The target is a PqqD family protein from Pseudonocardia.

Target sequence: MLSVQPKIVEGLDLNELDDGMVVFSESTDTVHHLNHTAAVVLQFCDGTHDADAIAGFVAAAFGLADPPVGATKDCLEALNRQGLVS

Starting antibody Fv, numbered sequentially along each chain: VH: QVQLVQSGAEVKKPGASVKVSCKVSGYTLTDLVIHWVRQAPGKGLEWMGGFLSEAGKAIYAQKFQGRVTMTEDTSTDTAYMELSSLRSEDTAVYYCATLGLKSEERELLGPWGQGTLVTVSS VL: QSVVTQPPSVSAAPGQKVTISCSGSSSNIGSYGVSWYQQLPGTAPKLLIYDNNKRPSGIPDRFSGSKSGTSATLGITGLQTGDEADYYCGTFDSFRFSYVFGGGTKLTVL

The predicted pose of the binder on its target:
């Protein structure tokens, strides 16, 4: 179900808020509220990066010895359960 | 050694935008991760975001999402931070800093720019 | 209400030692390297410590760092009047996917 290189699904209406993001799915007629962390991860879901690569970008950005792989994977799984990435 | 030199002080009215520059010398801009940190008068340090040249993307602090844009011009080795819809509480010194790096040379983390005072007054 | 907390001030006499604490959680200090920054009056911050306990070139060994659980500590021995400054801890927070600074600690050398 979740691709090795997740990609945001088509037909989403994304609206940034102060406390995250509201996503409307036209295909399922549903509304989703994403916290900031999910919104950060979602921006890398273009079908060209696996979870380790996304965590690696975060590690590079913040100079981390250990990439946040667990937190990234948890976020991707949650996005997939909501039908926002595949 | 890596040096970060910022543009000069600015005075702005509420509702305006400001764009601060940060010129990098002594290392390749795209191998660093330039972050922006501000400090209101008498207050502590506040992280605003960082630009990851390798991905061509920024990660912004939630508080500034939608108002801040961070970019880089590799032809001039210059990073930029633009903050829009300014309010009086945006009065602060704005710093660029090396808080991130491609993996191998962590000793290169640490340099900060000299700071740019932005004053927002009506 | 800082994600990571520091005492607002500490003081000690020249030649003595002082410690400055930085308290956080498993989403930040408990999982990721802590940095310490010195900000002398009227200047930009300067990195003193990275990865919990490592010193950049040019930082004397009287500055030290350590971490236990979700708490980090900056140690300064042989205090000098030139050490009067504000000191900040900083680290990544995976709950926010953001860098976080402590509120800062003013060191007075009397």
């Amino acid at each position: 179900m979740l691709s090795v290189q997740p990609k945001i699904v088509e037909g989403l209406d994304l609206n940034e808020l102060d406390d995250g993001m509201v996503v409307f799915s036209e295909s399922t007629d549903t509304v989703h509220h994403l916290n900031h962390t999910a919104a950060v991860v979602l921006q890398f879901c273009d079908g060209t990066h696996d979870a380790d690569a996304i965590a690696g970008f975060v590690a590079a950005a913040f100079g981390l010895a250990d990439p946040p792989v667990g937190a990234t994977k948890d976020c991707l799984e949650a996005l997939n359960r909501q039908g926002l990435v595949s | 050694q890596v040096q970060l030199v910022q543009s000069g002080a600015e005075v702005k009215k509420p509702g305006a935008s400001v764009k601060v520059s940060c010129k990098v010398s002594g290392y390749t801009l795209t191998d660093l991760v330039i972050h922006w940190v501000r400090q209101a008068p008498g207050k502590g340090l506040e992280w605003m975001g960082g630009f990851l040249s390798e991905a061509g993307k920024a990660i912004y602090a939630q508080k500034f999402q939608g108002r801040v844009t961070m970019t880089e011009d590799t032809s001039t080795d210059t990073a930029y931070m633009e903050l829009s819809s300014l309010r009086s509480e945006d009065t602060a010194v704005y710093y660029c800093a090396t808080l991130g790096l491609k993996s191998e040379e962590r000793e290169l983390l640490g340099p900060w720019g000299q700071g740019t005072l932005v004053t927002v007054s009506s | 209400q800082s994600v990571v907390t520091q005492p607002p001030s500490v003081s000690a006499a020249p030649g003595q030692k002082v410690t400055i604490s930085c308290s956080g959680s498993s989403s930040n200090i408990g999982s990721y390297g802590v940095s310490w920054y010195q900000q002398l009056p009227g200047t930009a911050p300067k990195l003193l410590i990275y990865d919990n306990n490592k010193r950049p070139s040019g930082i004397p060994d009287r500055f030290s760092g350590s971490k236990s659980g979700t708490s980090a500590t900056l140690g300064i021995t042989g205090l000098q009047t030139g050490d009067e400054a504000d000191y900040y801890c900083g680290t990544f927070d995976s709950f926010r996917f953001s860098y976080v600074f402590g509120g800062g600690t003013k060191l007075t050398v009397l």

All structures here are modeled, so every effect on binding is a prediction rather than a measurement.

## Candidate 1

Heavy-chain Leu101 grazes target Gly63, while light-chain Phe92 rests against target Val58, Phe62, Leu64 and Pro68. Does changing Leu101 to Lys and Phe92 to Ile weaken the predicted interaction?

Yes, severely, and the starting design remains the template. The binder can no longer be placed reliably. Losing an aromatic ring from a hydrophobic patch is a plausible cause, though the two changes cannot be separated here.

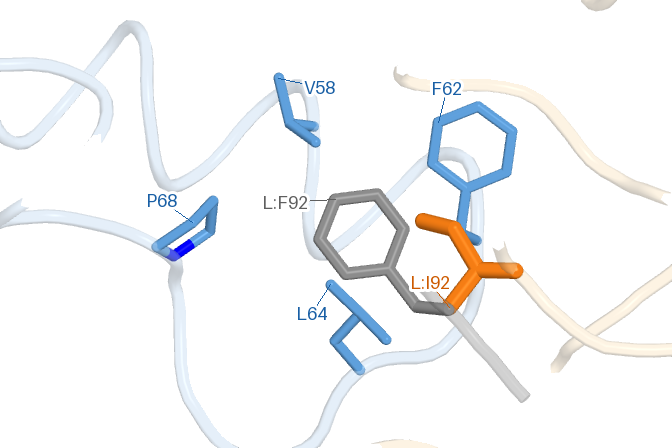
Light-chain Phe92 to Ile, with the old side chain gray, the new one orange, and target Val58, Phe62, Leu64 and Pro68 blue. Only one of the repeated predictions is pictured each time, with dashes for its possible hydrogen bonds; a bond that most other predictions lack is treated as absent in the text.

## Candidate 2

Heavy-chain Arg106 makes no lasting contact with the target. Is a version with Arg106 to Gly predicted to bind better than the template?

No, they are on par, and the template stays. Glycine makes no lasting contact either, suggesting that this side chain contributes little.

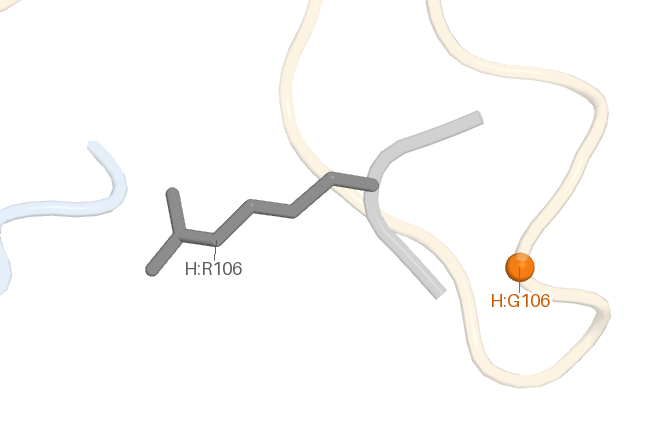
Heavy-chain Arg106 to Gly, with the old binder laid onto the new pose and no target residue close enough to draw.

## Candidate 3

The backbone of heavy-chain Ala58 hydrogen-bonds to target Gln43, and light-chain Tyr32 lies against target Leu64. With Ala58 to Pro and Tyr32 to Lys, would the binder hold on more firmly?

No, less firmly, according to the prediction. Proline loses the hydrogen bond and only brushes target Gln43 and Phe44, while lysine scarcely reaches Leu64. Proline's constrained backbone, which lacks an amide hydrogen, or the missing tyrosine ring could be responsible.

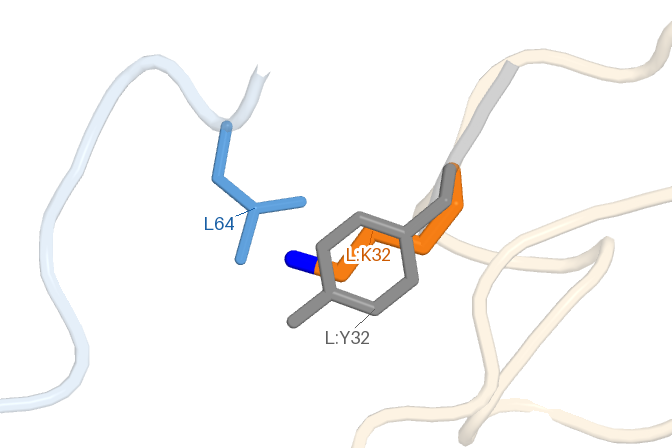
Light-chain Tyr32 to Lys beside target Leu64, with the old binder laid onto the new pose.

## Candidate 4

Heavy-chain Val33, in CDR-H1, sits against target Ala61. Would the binder bind better or worse after changing Val33 to Met?

Worse, in the model. Methionine still meets Ala61, so the contacts do not explain the drop. A long, flexible side chain may suit this spot less well than compact valine.

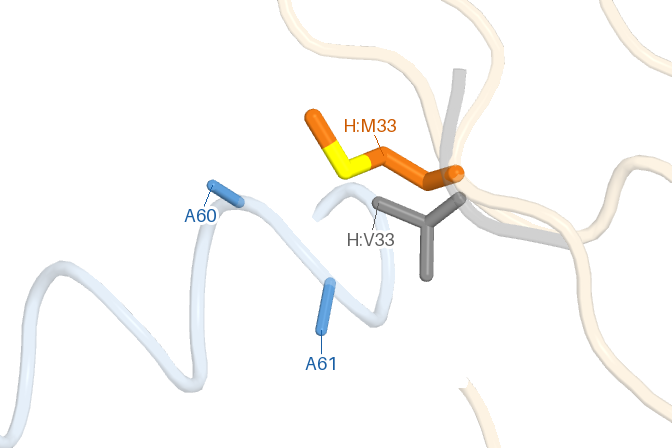
Heavy-chain Val33 to Met, with target Ala60 and Ala61.

## Candidate 5

Light-chain Phe92, in CDR-L3, nestles among target Val58, Phe62, Leu64 and Pro68. Does changing Phe92 to Leu weaken the interaction?

Yes, predicted binding falls sharply, and no dependable pose emerges. Leucine is also hydrophobic, so this lone change suggests that the patch needs the size or flat face of an aromatic ring.

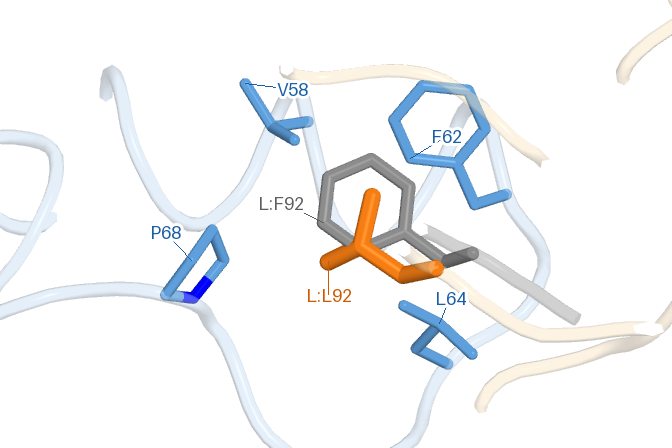
Light-chain Phe92 to Leu, with target Val58, Phe62, Leu64 and Pro68.

## Candidate 6

In CDR-H3, heavy-chain Leu99 and Leu101 lightly touch target Phe62 and Gly63, respectively. Does changing Leu99 to Thr and Leu101 to Tyr make a better binder than the template?

No, it is predicted to be a poorer one. Threonine grazes target Ala61, tyrosine settles against target Ala60, and heavy-chain Arg106 now meets Gly63. The added contacts do not account for the result; perhaps they fail to replace the hydrophobic fit of the leucines.

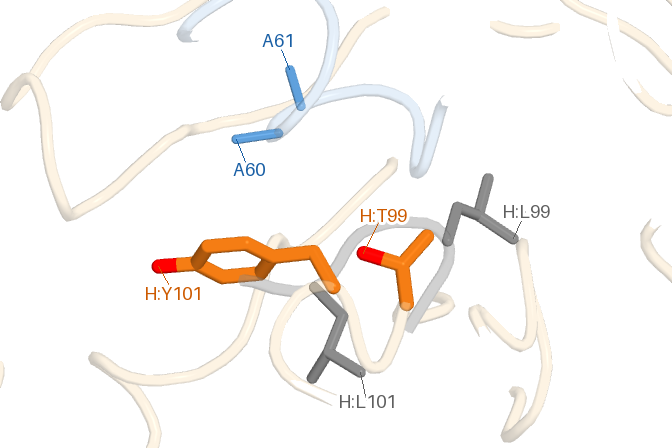
Heavy-chain Leu101 to Tyr and Leu99 to Thr, with target Ala60 and Ala61.

## Candidate 7

Heavy-chain Gly100 skims target Gly63, light-chain Tyr32 leans on target Leu64, and light-chain Ser98 brushes target His36 and Phe62. With Gly100 to Ser, Tyr32 to Thr and Ser98 to Glu, would the hold be firmer?

No, the computed hold is about as firm as before, so the template stays. Ser100 hydrogen-bonds to the backbone of target Ala61 and contacts Phe62, Glu98 rests on His36, and heavy-chain Ala55 gains target Phe44. However, Thr32 hardly reaches Leu64, and light-chain Phe97 loses target Val41. Gains and losses may cancel.

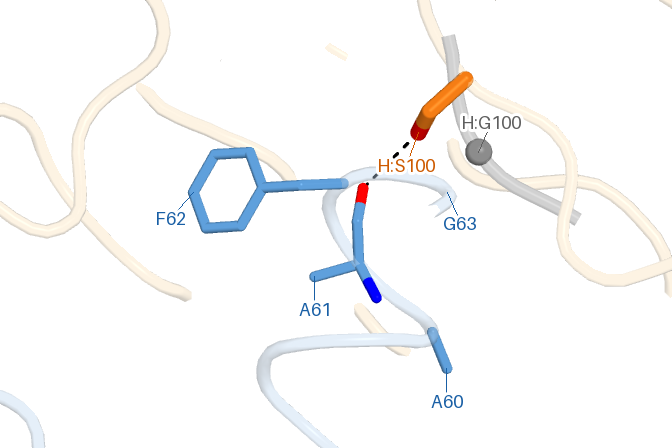
Heavy-chain Gly100 to Ser, with target Ala60, Ala61, Phe62 and Gly63.

## Candidate 8

The ring of light-chain Phe92 contacts target Val58, Phe62, Leu64 and Pro68. Would binding be better or worse after changing Phe92 to Ala?

Far worse, by prediction, with no trustworthy placement of the binder. A single methyl group probably leaves most of this hydrophobic patch uncovered.

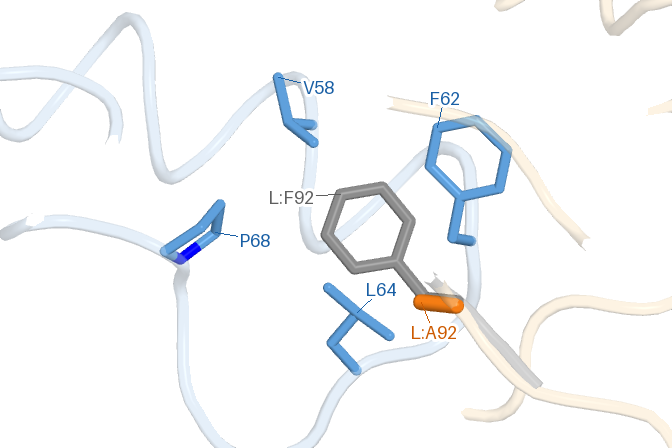
Light-chain Phe92 to Ala, laid onto the template's pose, with target Val58, Phe62, Leu64 and Pro68.

## Candidate 9

Heavy-chain Val33 touches target Ala61, heavy-chain Glu54 meets target Phe57, and heavy-chain Ile59 lies against target Val40 and Phe62. Does combining Val33 to Pro, Glu54 to Gln and Ile59 to Thr weaken the interaction?

Yes, the modeled interaction weakens. Pro33 and Gln54 keep their partners, but Thr59 retains only Phe62. Heavy-chain Ala55 gains target Phe44, while heavy-chain Ala58 loses its backbone hydrogen bond to target Gln43. Smaller, more polar threonine may suit this hydrophobic surface poorly, though no single change can be blamed.

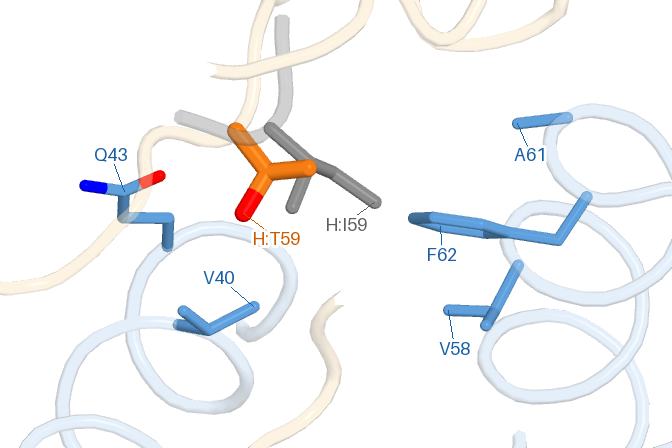
Heavy-chain Ile59 to Thr, with target Val40, Gln43, Val58, Ala61 and Phe62.

## Candidate 10

Light-chain Phe92 covers target Val58, Phe62, Leu64 and Pro68, while light-chain Ser98 just reaches target His36 and Phe62. Is the version with Phe92 to Ser and Ser98 to His a better binder than the template?

No, it is predicted to be much poorer, and its pose is uncertain. Losing the ring is probably enough to explain this, as with leucine and alanine, so the histidine's effect remains unknown.

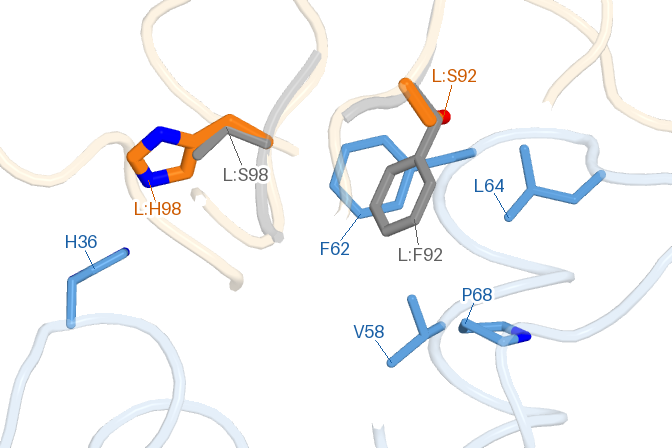
Light-chain Phe92 to Ser and Ser98 to His, laid onto the template's pose, with target His36, Val58, Phe62, Leu64 and Pro68.

## Candidate 11

In CDR-L3, light-chain Arg96 grazes target His36 and Thr37, and light-chain Phe97 sits among target Thr37, Val40, Val41, Val58 and Ala71. With Arg96 to Leu and Phe97 to Trp, would the binder hold on more firmly?

Yes, more firmly in the model, and this candidate becomes the template. Leucine only brushes His36. Tryptophan trades Ala71 for target Pro68 and keeps the other partners. Light-chain Phe92 loses Val58, and light-chain Phe95 loses its backbone hydrogen bond to Thr37. The larger ring may better fill the space between the target's helices, though removing arginine could also help.

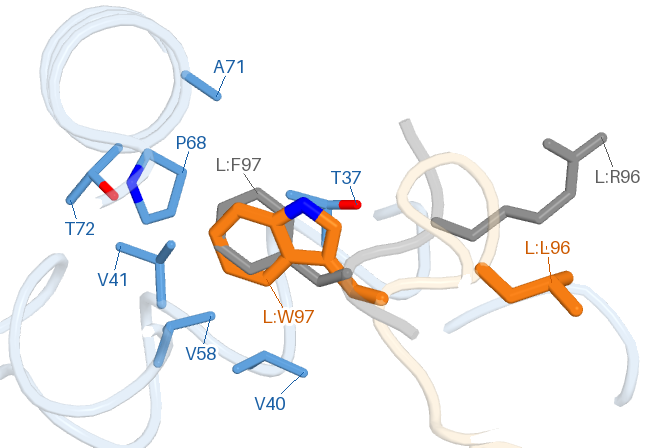
Light-chain Phe97 to Trp and Arg96 to Leu, with target Thr37, Val40, Val41, Val58, Pro68 and Ala71.

## Candidate 12

In the new template, heavy-chain Leu101 and light-chain Tyr99 both press against target Phe62. Would binding be better or worse with Leu101 to Gln and Tyr99 to Ser?

Worse, the model suggests. Serine still contacts Phe62, but glutamine has no stable target partner, and heavy-chain Ile59 loses a contact with target Val58. The polar replacements probably provide poorer surroundings for the Phe62 ring.

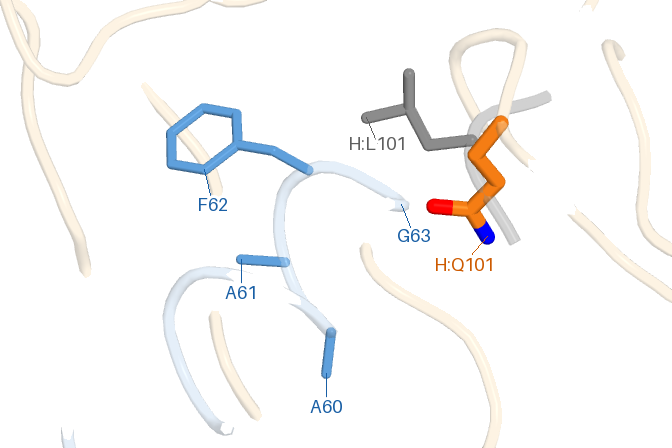
Heavy-chain Leu101 to Gln, with target Ala60, Ala61, Phe62 and Gly63.

## Candidate 13

Heavy-chain Leu52, in CDR-H2, rests on target Phe57 and Ala60. Does changing Leu52 to Ile weaken the interaction?

No, the predicted interaction tightens, and the change joins the template. Isoleucine keeps Phe57 and exchanges Ala60 for target Ala61. The two side chains are equal in size, so branching nearer the backbone probably fits this helix surface better.

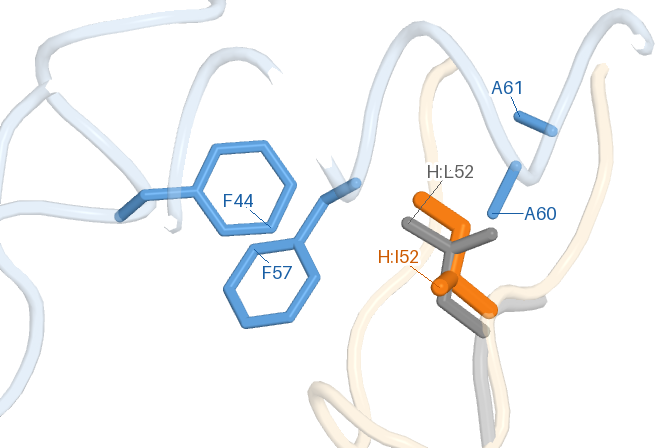
Heavy-chain Leu52 to Ile, with target Phe44, Phe57, Ala60 and Ala61.

## Candidate 14

Heavy-chain Glu107 has no persistent target contact, light-chain Phe92 now lies against target Phe62 and Leu64, and light-chain Leu96 skims target His36. Is a version with Glu107 to Lys, Phe92 to Tyr and Leu96 to Met a better binder than the template?

Yes, it is predicted to be better, and all three changes carry forward. Tyrosine keeps both partners, methionine brushes His36 and target Thr37, and lysine finds no lasting contact. Heavy-chain Lys57 gains a hydrogen bond to the backbone of target Gln43, and heavy-chain Gln65 also bonds to that residue, while light-chain Tyr99 loses Phe62. Retaining an aromatic ring probably preserves the packing, and the new bonds may supply the gain, but no one change can take the credit.

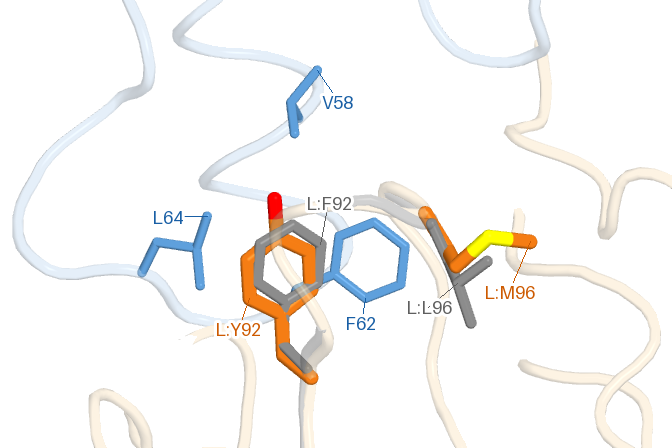
Light-chain Phe92 to Tyr and Leu96 to Met, with target Val58, Phe62 and Leu64.

## Candidate 15

Heavy-chain Glu54, in CDR-H2, lies against target Phe57. With Glu54 to Asn, would the binder grip more firmly?

No, a looser grip is expected. Asparagine makes no sustained target contact, and heavy-chain Leu101 loses target Phe62, although heavy-chain Gln62 gains target Gly20. Length may matter here, since glutamate and the earlier glutamine both reach Phe57 and the shorter asparagine does not.

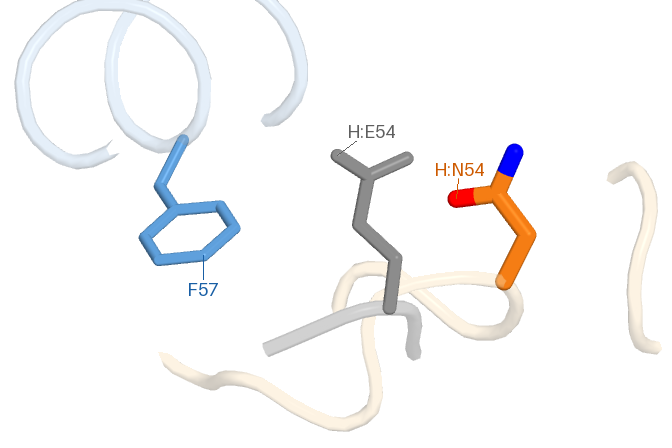
Heavy-chain Glu54 to Asn, with target Phe57.

## Candidate 16

Light-chain Trp97 spans target Thr37, Val40, Val41, Val58 and Pro68. Would the binder bind better or worse after changing Trp97 to Ile?

Worse, as computed. Isoleucine retains only Thr37 and Val40, and heavy-chain Gln65 loses its hydrogen bond to target Gln43. The smaller side chain probably cannot fill the space that an aromatic ring occupies.

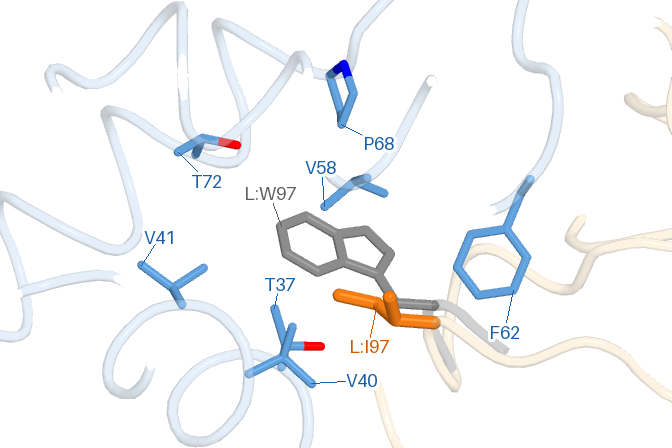
Light-chain Trp97 to Ile, with target Thr37, Val40, Val41, Val58 and Pro68.

## What the predictions favor

Candidate 14 is the best design overall, with far better predicted binding than the start. It carries heavy-chain Leu52 to Ile and Glu107 to Lys, plus light-chain Phe92 to Tyr, Arg96 to Met and Phe97 to Trp.

Final sequence: VH: QVQLVQSGAEVKKPGASVKVSCKVSGYTLTDLVIHWVRQAPGKGLEWMGGFISEAGKAIYAQKFQGRVTMTEDTSTDTAYMELSSLRSEDTAVYYCATLGLKSEERKLLGPWGQGTLVTVSS VL: QSVVTQPPSVSAAPGQKVTISCSGSSSNIGSYGVSWYQQLPGTAPKLLIYDNNKRPSGIPDRFSGSKSGTSATLGITGLQTGDEADYYCGTYDSFMWSYVFGGGTKLTVL

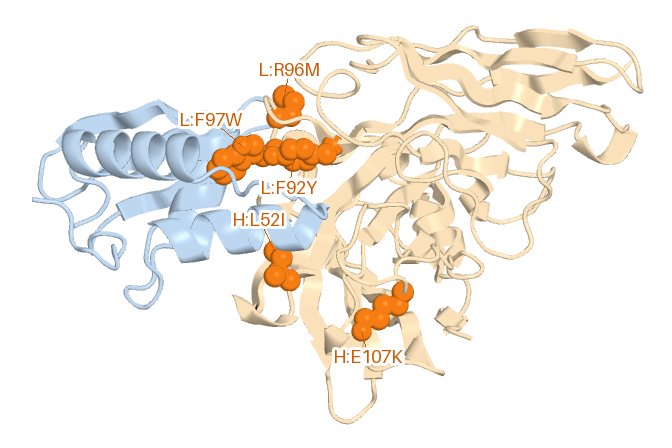
The final complex, with the target pale blue, the binder pale orange, and side chains that differ from the start as orange spheres.

Above all, the predictions favor two aromatic side chains in CDR-L3. Light-chain position 92 calls for Phe or Tyr against target Phe62 and Leu64. Light-chain position 97 suits a large ring, Trp in the best design, across target Thr37, Val40, Val41, Val58 and Pro68.

On the heavy chain, they favor compact, branched Val33 and Ile52 against target Ala61, a side chain at position 54 long enough to reach target Phe57, and hydrophobic Trp47, Ile59 and Leu101 around target Phe62. Modeled hydrogen bonds complete the interface, linking heavy-chain His35 to target Ala61, heavy-chain Lys57, Ala58 and Gln65 to target Gln43, and the backbones of heavy-chain Tyr60 and Gly66 to target His36 and Glu16, respectively.

The predictions argue most strongly against a nonaromatic residue at light-chain position 92, and also against light-chain Ile97, heavy-chain Met33 and heavy-chain Asn54. Heavy-chain Pro58 and polar replacements for the hydrophobic residues around target Phe62 look unfavorable too, though that evidence comes only from combined changes.